The target was a Post-SET domain-containing protein from Pseudomonas.

Target sequence: MCCRADRMSADGGRSAPPTRIVMKPHAEQGITSPPFNGIYPFMELPPRLGFPTTEDFQIINNAQGEPIAVAALREFPRLSRICRISGHLLPYRCRRTRQMAPGIHVYDPRFCGLLNHACDPNAFLDMSELWLWALKDIRKGDRLTMDFATTEDRLQRQFACRCGCTCCRGWITGYDESPNADGQLFFQNWRR

Starting minibinder sequence: DLREFFKQLISYFKSKGDSIAAELYEHALAYHDAGDYDKTEKLLSVTVAFLIDAKEQGKPININ

Every structure and binding outcome here is a prediction from a modeled interface, not a measurement.

## Variant 1: F5L

Per the model, F5L impaired recognition of the target relative to the template, meaning the best design so far, here the starting sequence. Binder Phe5, in helix 1, had rested against target Leu89, Leu90, Pro91 and Ile104. With leucine, the binder could not be placed reliably, which suggested that this hydrophobic patch needed the broad face of a ring.

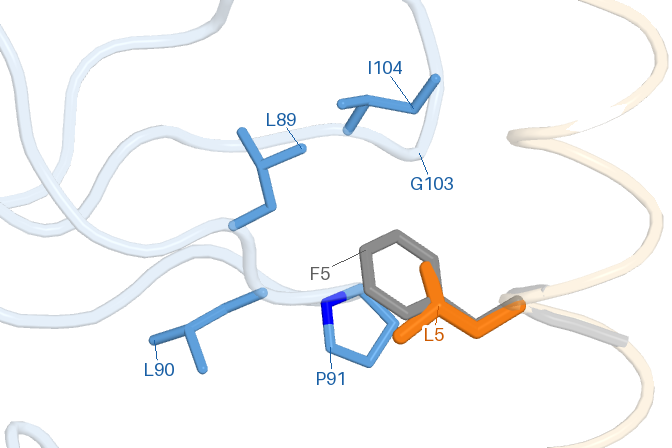
F5L is overlaid on the template's pose near target Leu89, Leu90, Pro91 and Ile104, with the old side chain gray, the new one orange and target residues blue. These views use one predicted model apiece and draw its polar contacts as dashes; the text follows the consensus of the predictions, so the two can differ.

## Variant 2: F13D

The binder with F13D was predicted to underperform the template. Binder Phe13, also in helix 1, had touched target Leu89, and the variant had no dependable binding position. A charged aspartate is costly to remove from water, so it probably made a poor neighbor for that leucine.

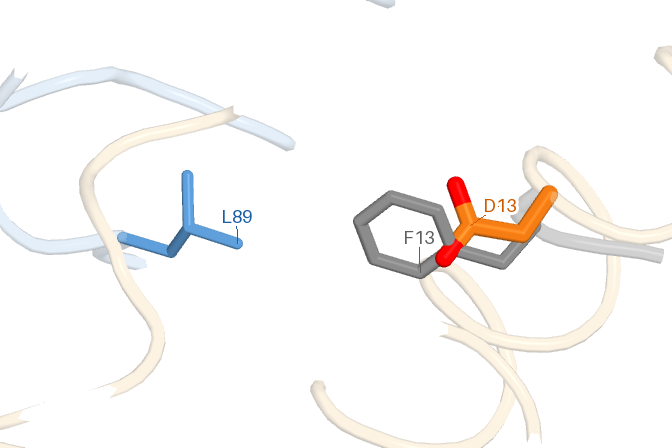
F13D is overlaid on the template's pose beside target Leu89.

## Variant 3: T40V

With T40V installed, the design was expected to be an inferior binder. Binder Thr40, in helix 3, had made no consistent target contact, yet exchanging its hydroxyl for a methyl left the docking uncertain. The contacts did not explain this loss.

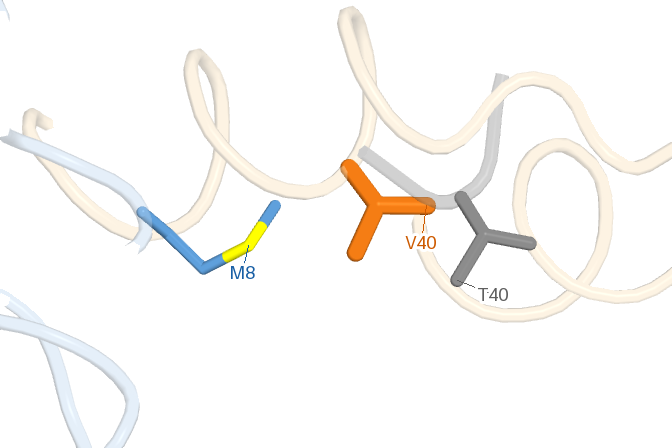
T40V is shown with target Met8.

## Variant 4: F5M

The model indicated that F5M weakened the interface. Flexible methionine replaced the binder ring that had covered target Leu89, Leu90, Pro91 and Ile104, and no trustworthy pose emerged. Together with F5L, this implied that hydrophobicity alone was insufficient and that the ring's size and shape mattered.

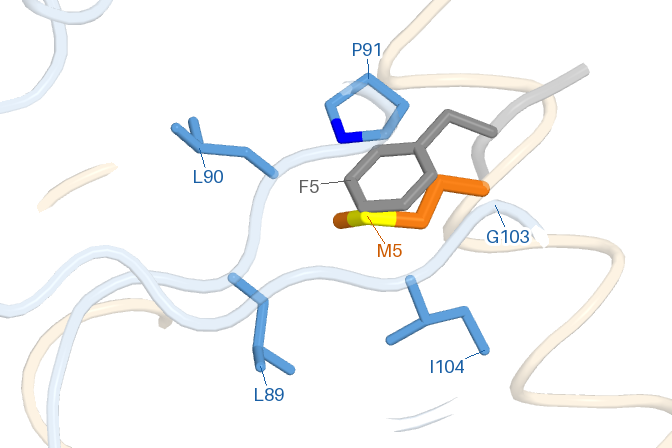
F5M is shown among target Leu89, Leu90, Pro91 and Ile104.

## Variant 5: L2T

Per the model, L2T enhanced recognition of the target. Neither leucine nor threonine at this helix 1 position touched the target consistently, but the pose shifted. Binder Leu44 gained contact with target His88 and binder Ile52 with target Arg84, while binder Phe13 and Val48 left target Leu89. The benefit was presumably indirect, arising from how the binder sat. This variant became the template.

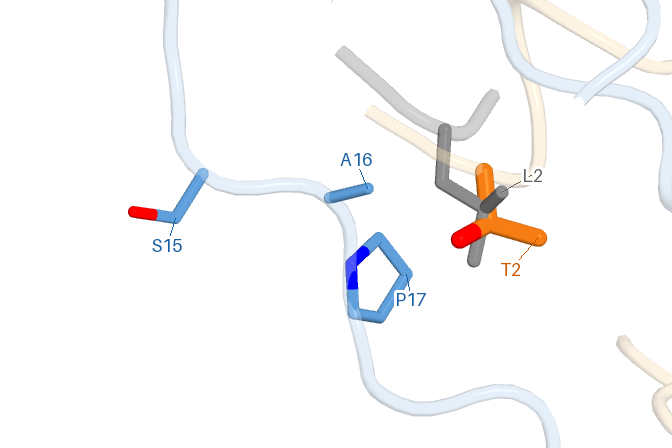
L2T is shown with target Ser15, Ala16 and Pro17.

## Variant 6: Q8R

The binder with Q8R was predicted to fall far short of the template. Binder Gln8, in helix 1, had hydrogen-bonded to the backbone of target Pro102 and leaned on Gly103 in the same loop. With arginine, the complex was poorly defined. The longer, charged side chain may have fitted that loop badly as this particular template was seated.

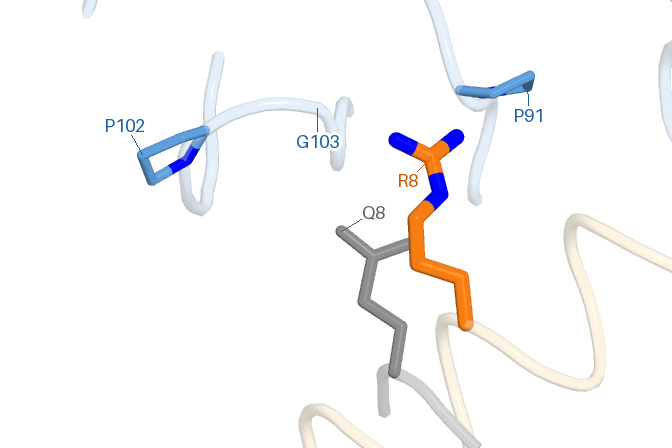
Q8R is shown near target Pro91, Pro102 and Gly103.

## Variant 7: F5L/L44F/F50H

With F5L/L44F/F50H installed, the design was expected to be a far inferior binder. In the template, Phe5 had covered the patch around target Leu89, Leu44 had met target His88, and Phe50 had only grazed target Glu44. The variant could not be docked reliably. F5L had already been unfavorable alone and plausibly contributed, but the three effects could not be separated.

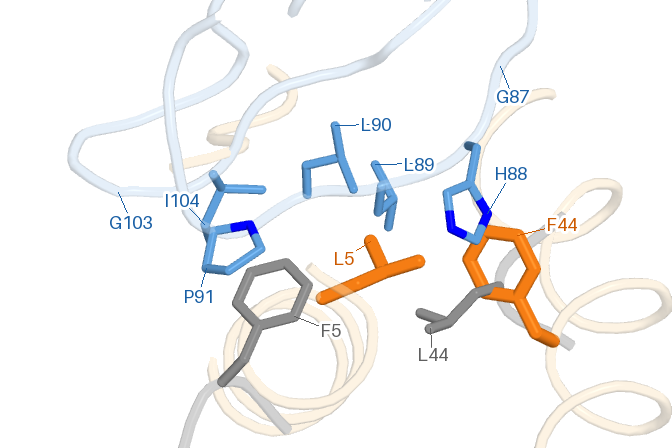
F5L and L44F are overlaid on the template's pose near target His88, Leu89, Pro91 and Ile104.

## Variant 8: V48I

The model indicated that V48I weakened the interface. Binder Val48, in helix 4, had nestled against target Ser86 and Leu130. Isoleucine adds just one carbon, yet the binder's placement became uncertain, hinting that this spot had little spare room.

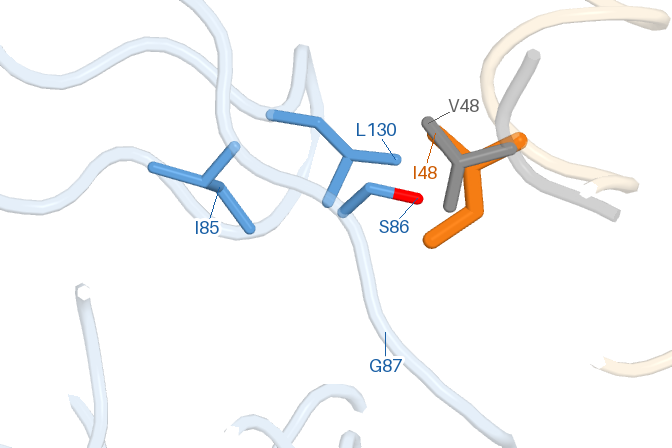
V48I is shown with target Ile85, Ser86, Gly87 and Leu130.

## Variant 9: F5M/L9K/Y25R

Per the model, F5M/L9K/Y25R severely impaired recognition of the target. Binder Phe5, Leu9 and Tyr25, the last in helix 2, had all converged on target Leu89, and the first two also touched target Ile104. No credible pose remained. Losing the Phe5 ring while bringing two positive charges to a nonpolar cluster probably disrupted it, although no single edit could be blamed.

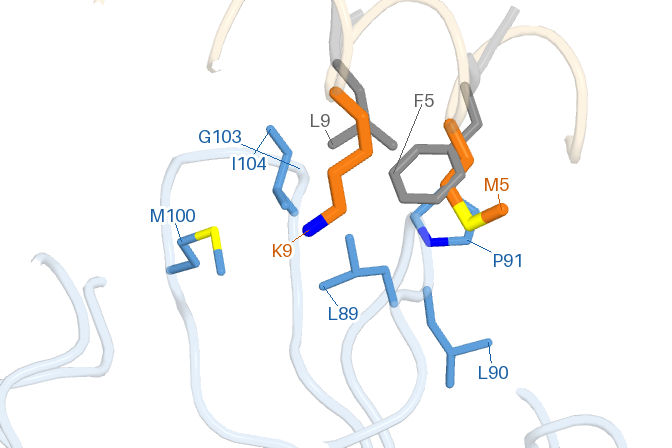
F5M and L9K are overlaid on the template's pose near target Leu89, Pro91, Met100 and Ile104.

## Variant 10: Y12M

The binder with Y12M was predicted to underperform the template by a wide margin. Binder Tyr12, in helix 1, had lain across target strand residues Met100, Ala101 and Ile104. Methionine gave no well-defined complex. As at binder position 5, a flexible chain seemed a poor substitute for a flat aromatic surface.

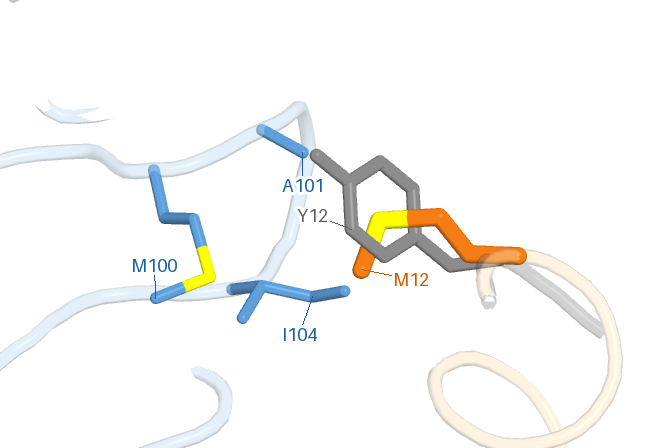
Y12M is overlaid on the template's pose beside target Met100, Ala101 and Ile104.

## Variant 11: Q8R/A21S/D38E

With Q8R/A21S/D38E installed, the design was expected to bind less well than the template. Binder Ala21 and Asp38, in helices 2 and 3, had lacked lasting target contacts, whereas Gln8 had bonded to the backbone of target Pro102. The docking was again unreliable. Q8R was the likeliest cause given its result alone, and these companion edits did not fully offset it.

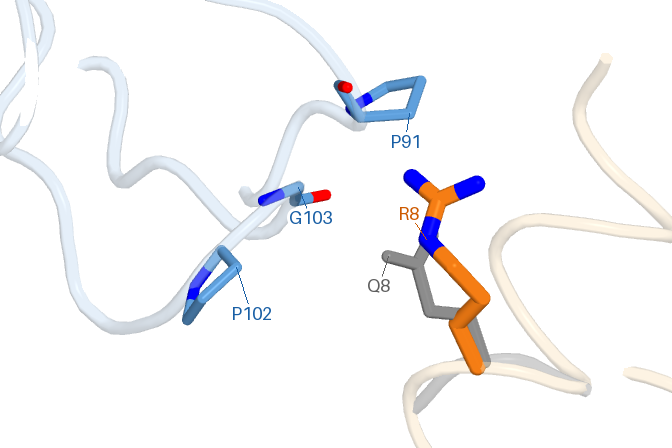
Q8R is overlaid on the template's pose near target Pro91, Pro102 and Gly103.

## Variant 12: Q8R/L24Y/L44M

The model indicated that Q8R/L24Y/L44M greatly strengthened the interface. Where binder Gln8 had bonded to target Pro102, Arg8 hydrogen-bonded to the backbone of target Gly103 and lay against Gly103 and Ile104. Binder Met44 touched target Ile21, whereas Leu44 had met target His88. Binder position 24, in helix 2, had no persistent target contact before or after.

The pose also moved. Binder Lys16 gained a hydrogen bond to target Ser128, and binder Thr47 reached target Phe42 and Leu45, while binder Ile52 left target Arg84. Because Q8R alone had been unfavorable, L24Y, L44M or both probably allowed a seating that suited arginine. All three edits were carried into the template.

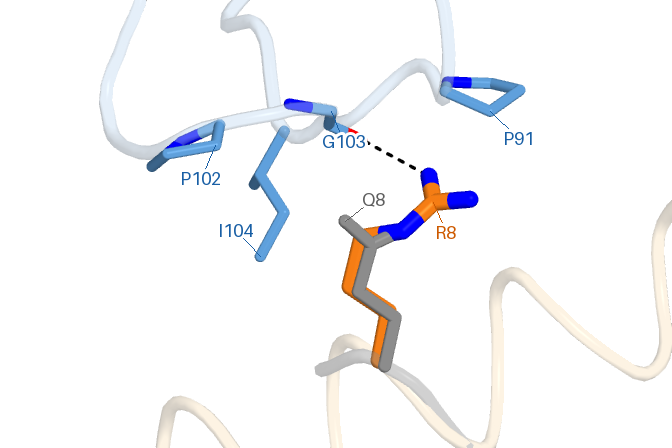
Q8R is shown with target Pro91, Pro102, Gly103 and Ile104.

## Variant 13: F50E

Per the model, F50E greatly enhanced recognition of the target. Binder Phe50, in helix 4, had rested on target Glu44, whereas Glu50 made no sustained contact. In the shifted pose, binder Val48 gained target Gly87, and binder Ile52 gained target Phe51 and Arg84. In exchange, binder Thr47 lost target Leu45, and Val48 lost target Met100 and Leu130.

An acidic side chain is a poor partner for a nonpolar ring, and replacing the ring with water-friendly glutamate may have let helix 4 settle more favorably. This variant became the template.

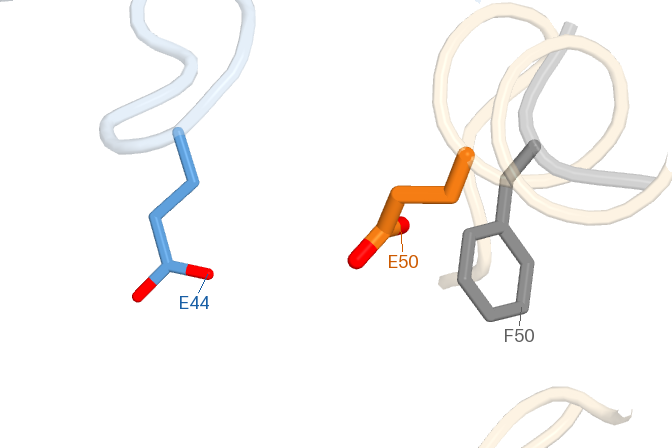
F50E is shown with target Glu44.

## Variant 14: M44R

The binder with M44R was predicted to roughly match the template. Binder Met44, in helix 3, had contacted target Ile21, while Arg44 only brushed target Pro91. The methionine contact therefore seemed dispensable in this background. With no clear gain, the template kept Met44.

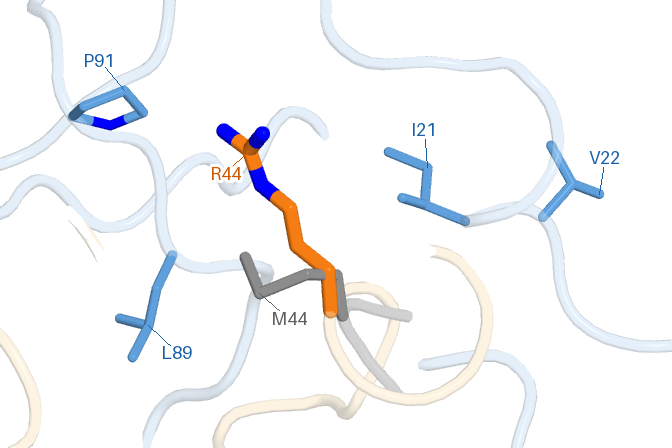
M44R is shown near target Ile21, Val22, Leu89 and Pro91.

## Variant 15: V48D

With V48D installed, the design was expected to be a much poorer binder. Binder Val48 had fitted against target Ser86, Gly87, Leu89 and Val106, with a hydrogen bond between its backbone and that of Gly87. Asp48 kept none of these contacts.

As the binder shifted, its Leu9 and Tyr25 replaced its Phe13 on target Leu89. Binder Ser45 also lost a backbone hydrogen bond to target His88, and binder Thr47 left target Phe42. The snug, largely nonpolar site probably could not accommodate a charge.

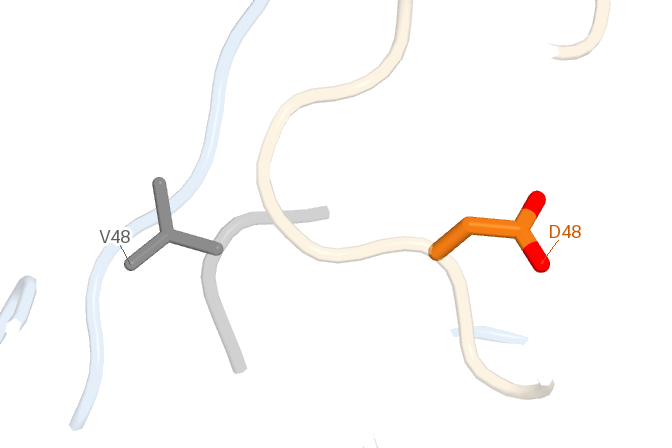
V48D is shown with the template overlaid on the variant's pose and no target residue close enough to draw.

## Variant 16: E41Y/M44F/T47R

The model indicated that E41Y/M44F/T47R greatly weakened the interface. Binder Glu41, in helix 3, had formed a salt bridge with target Arg20. Binder Met44 had touched target Ile21, and Thr47, in the following loop, had met target Phe42 and His88. The variant had no reliable placement. Losing the charge pair and adding bulk could both have mattered, but neither effect was isolated.

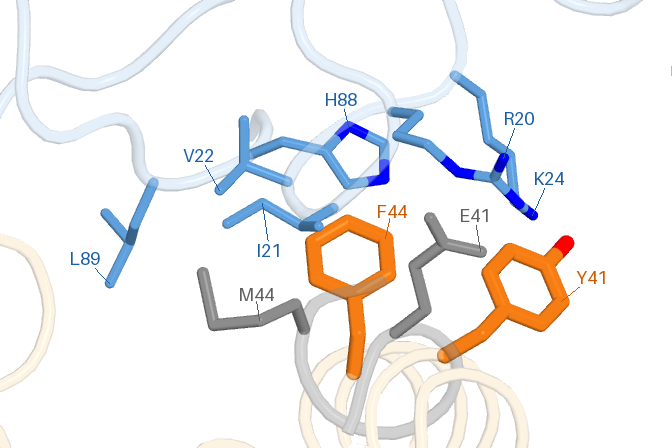
E41Y and M44F are overlaid on the template's pose near target Arg20, Ile21, His88 and Leu89.

## What the predictions favor

The best design was variant 13, which carried L2T/Q8R/L24Y/L44M/F50E and was predicted to bind far better than the start, with a confidently modeled interface.

Final sequence: DTREFFKRLISYFKSKGDSIAAEYYEHALAYHDAGDYDKTEKLMSVTVAELIDAKEQGKPININ

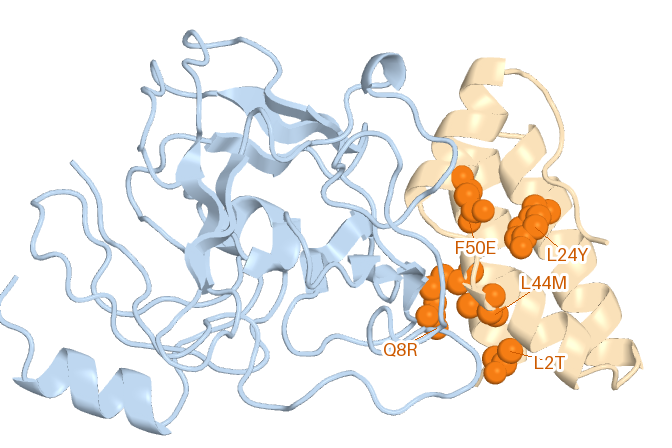
The whole final complex is shown with the target pale blue, the binder pale orange and side chains that differ from the start as orange spheres.

On binder helix 1, the predictions favored an aromatic, nonpolar face: Phe5 against target Leu89, Leu90, Pro91 and Ile104, Tyr12 against target Met100, Ala101 and Ile104, and Phe13 against target Leu89. Binder Leu9 added contact with target Ile104. Polar contacts flanked this face, with binder Arg8 bonding to the backbone of target Gly103 and binder Lys16 engaging target Ser128 and Glu129. Arg8 was favored only alongside L24Y/L44M. Threonine was preferred to leucine at binder position 2 and touched target Ile21 in the final model.

On helix 4, the predictions favored compact, nonpolar Val48 beside target Gly87, and glutamate over phenylalanine at binder position 50. Binder Ala49 and Ile52 extended the packing to target Phe51, while salt bridges joined binder Glu41 to target Arg20 and binder Glu56 to target Arg84, though none of these four positions was tested alone. Binder position 44 accepted methionine or arginine.

The changes to avoid, by these predictions, were aliphatic replacements for the rings at binder positions 5 and 12, aspartate at 13 or 48, extra bulk at 48 and, for reasons the contacts did not reveal, valine at 40.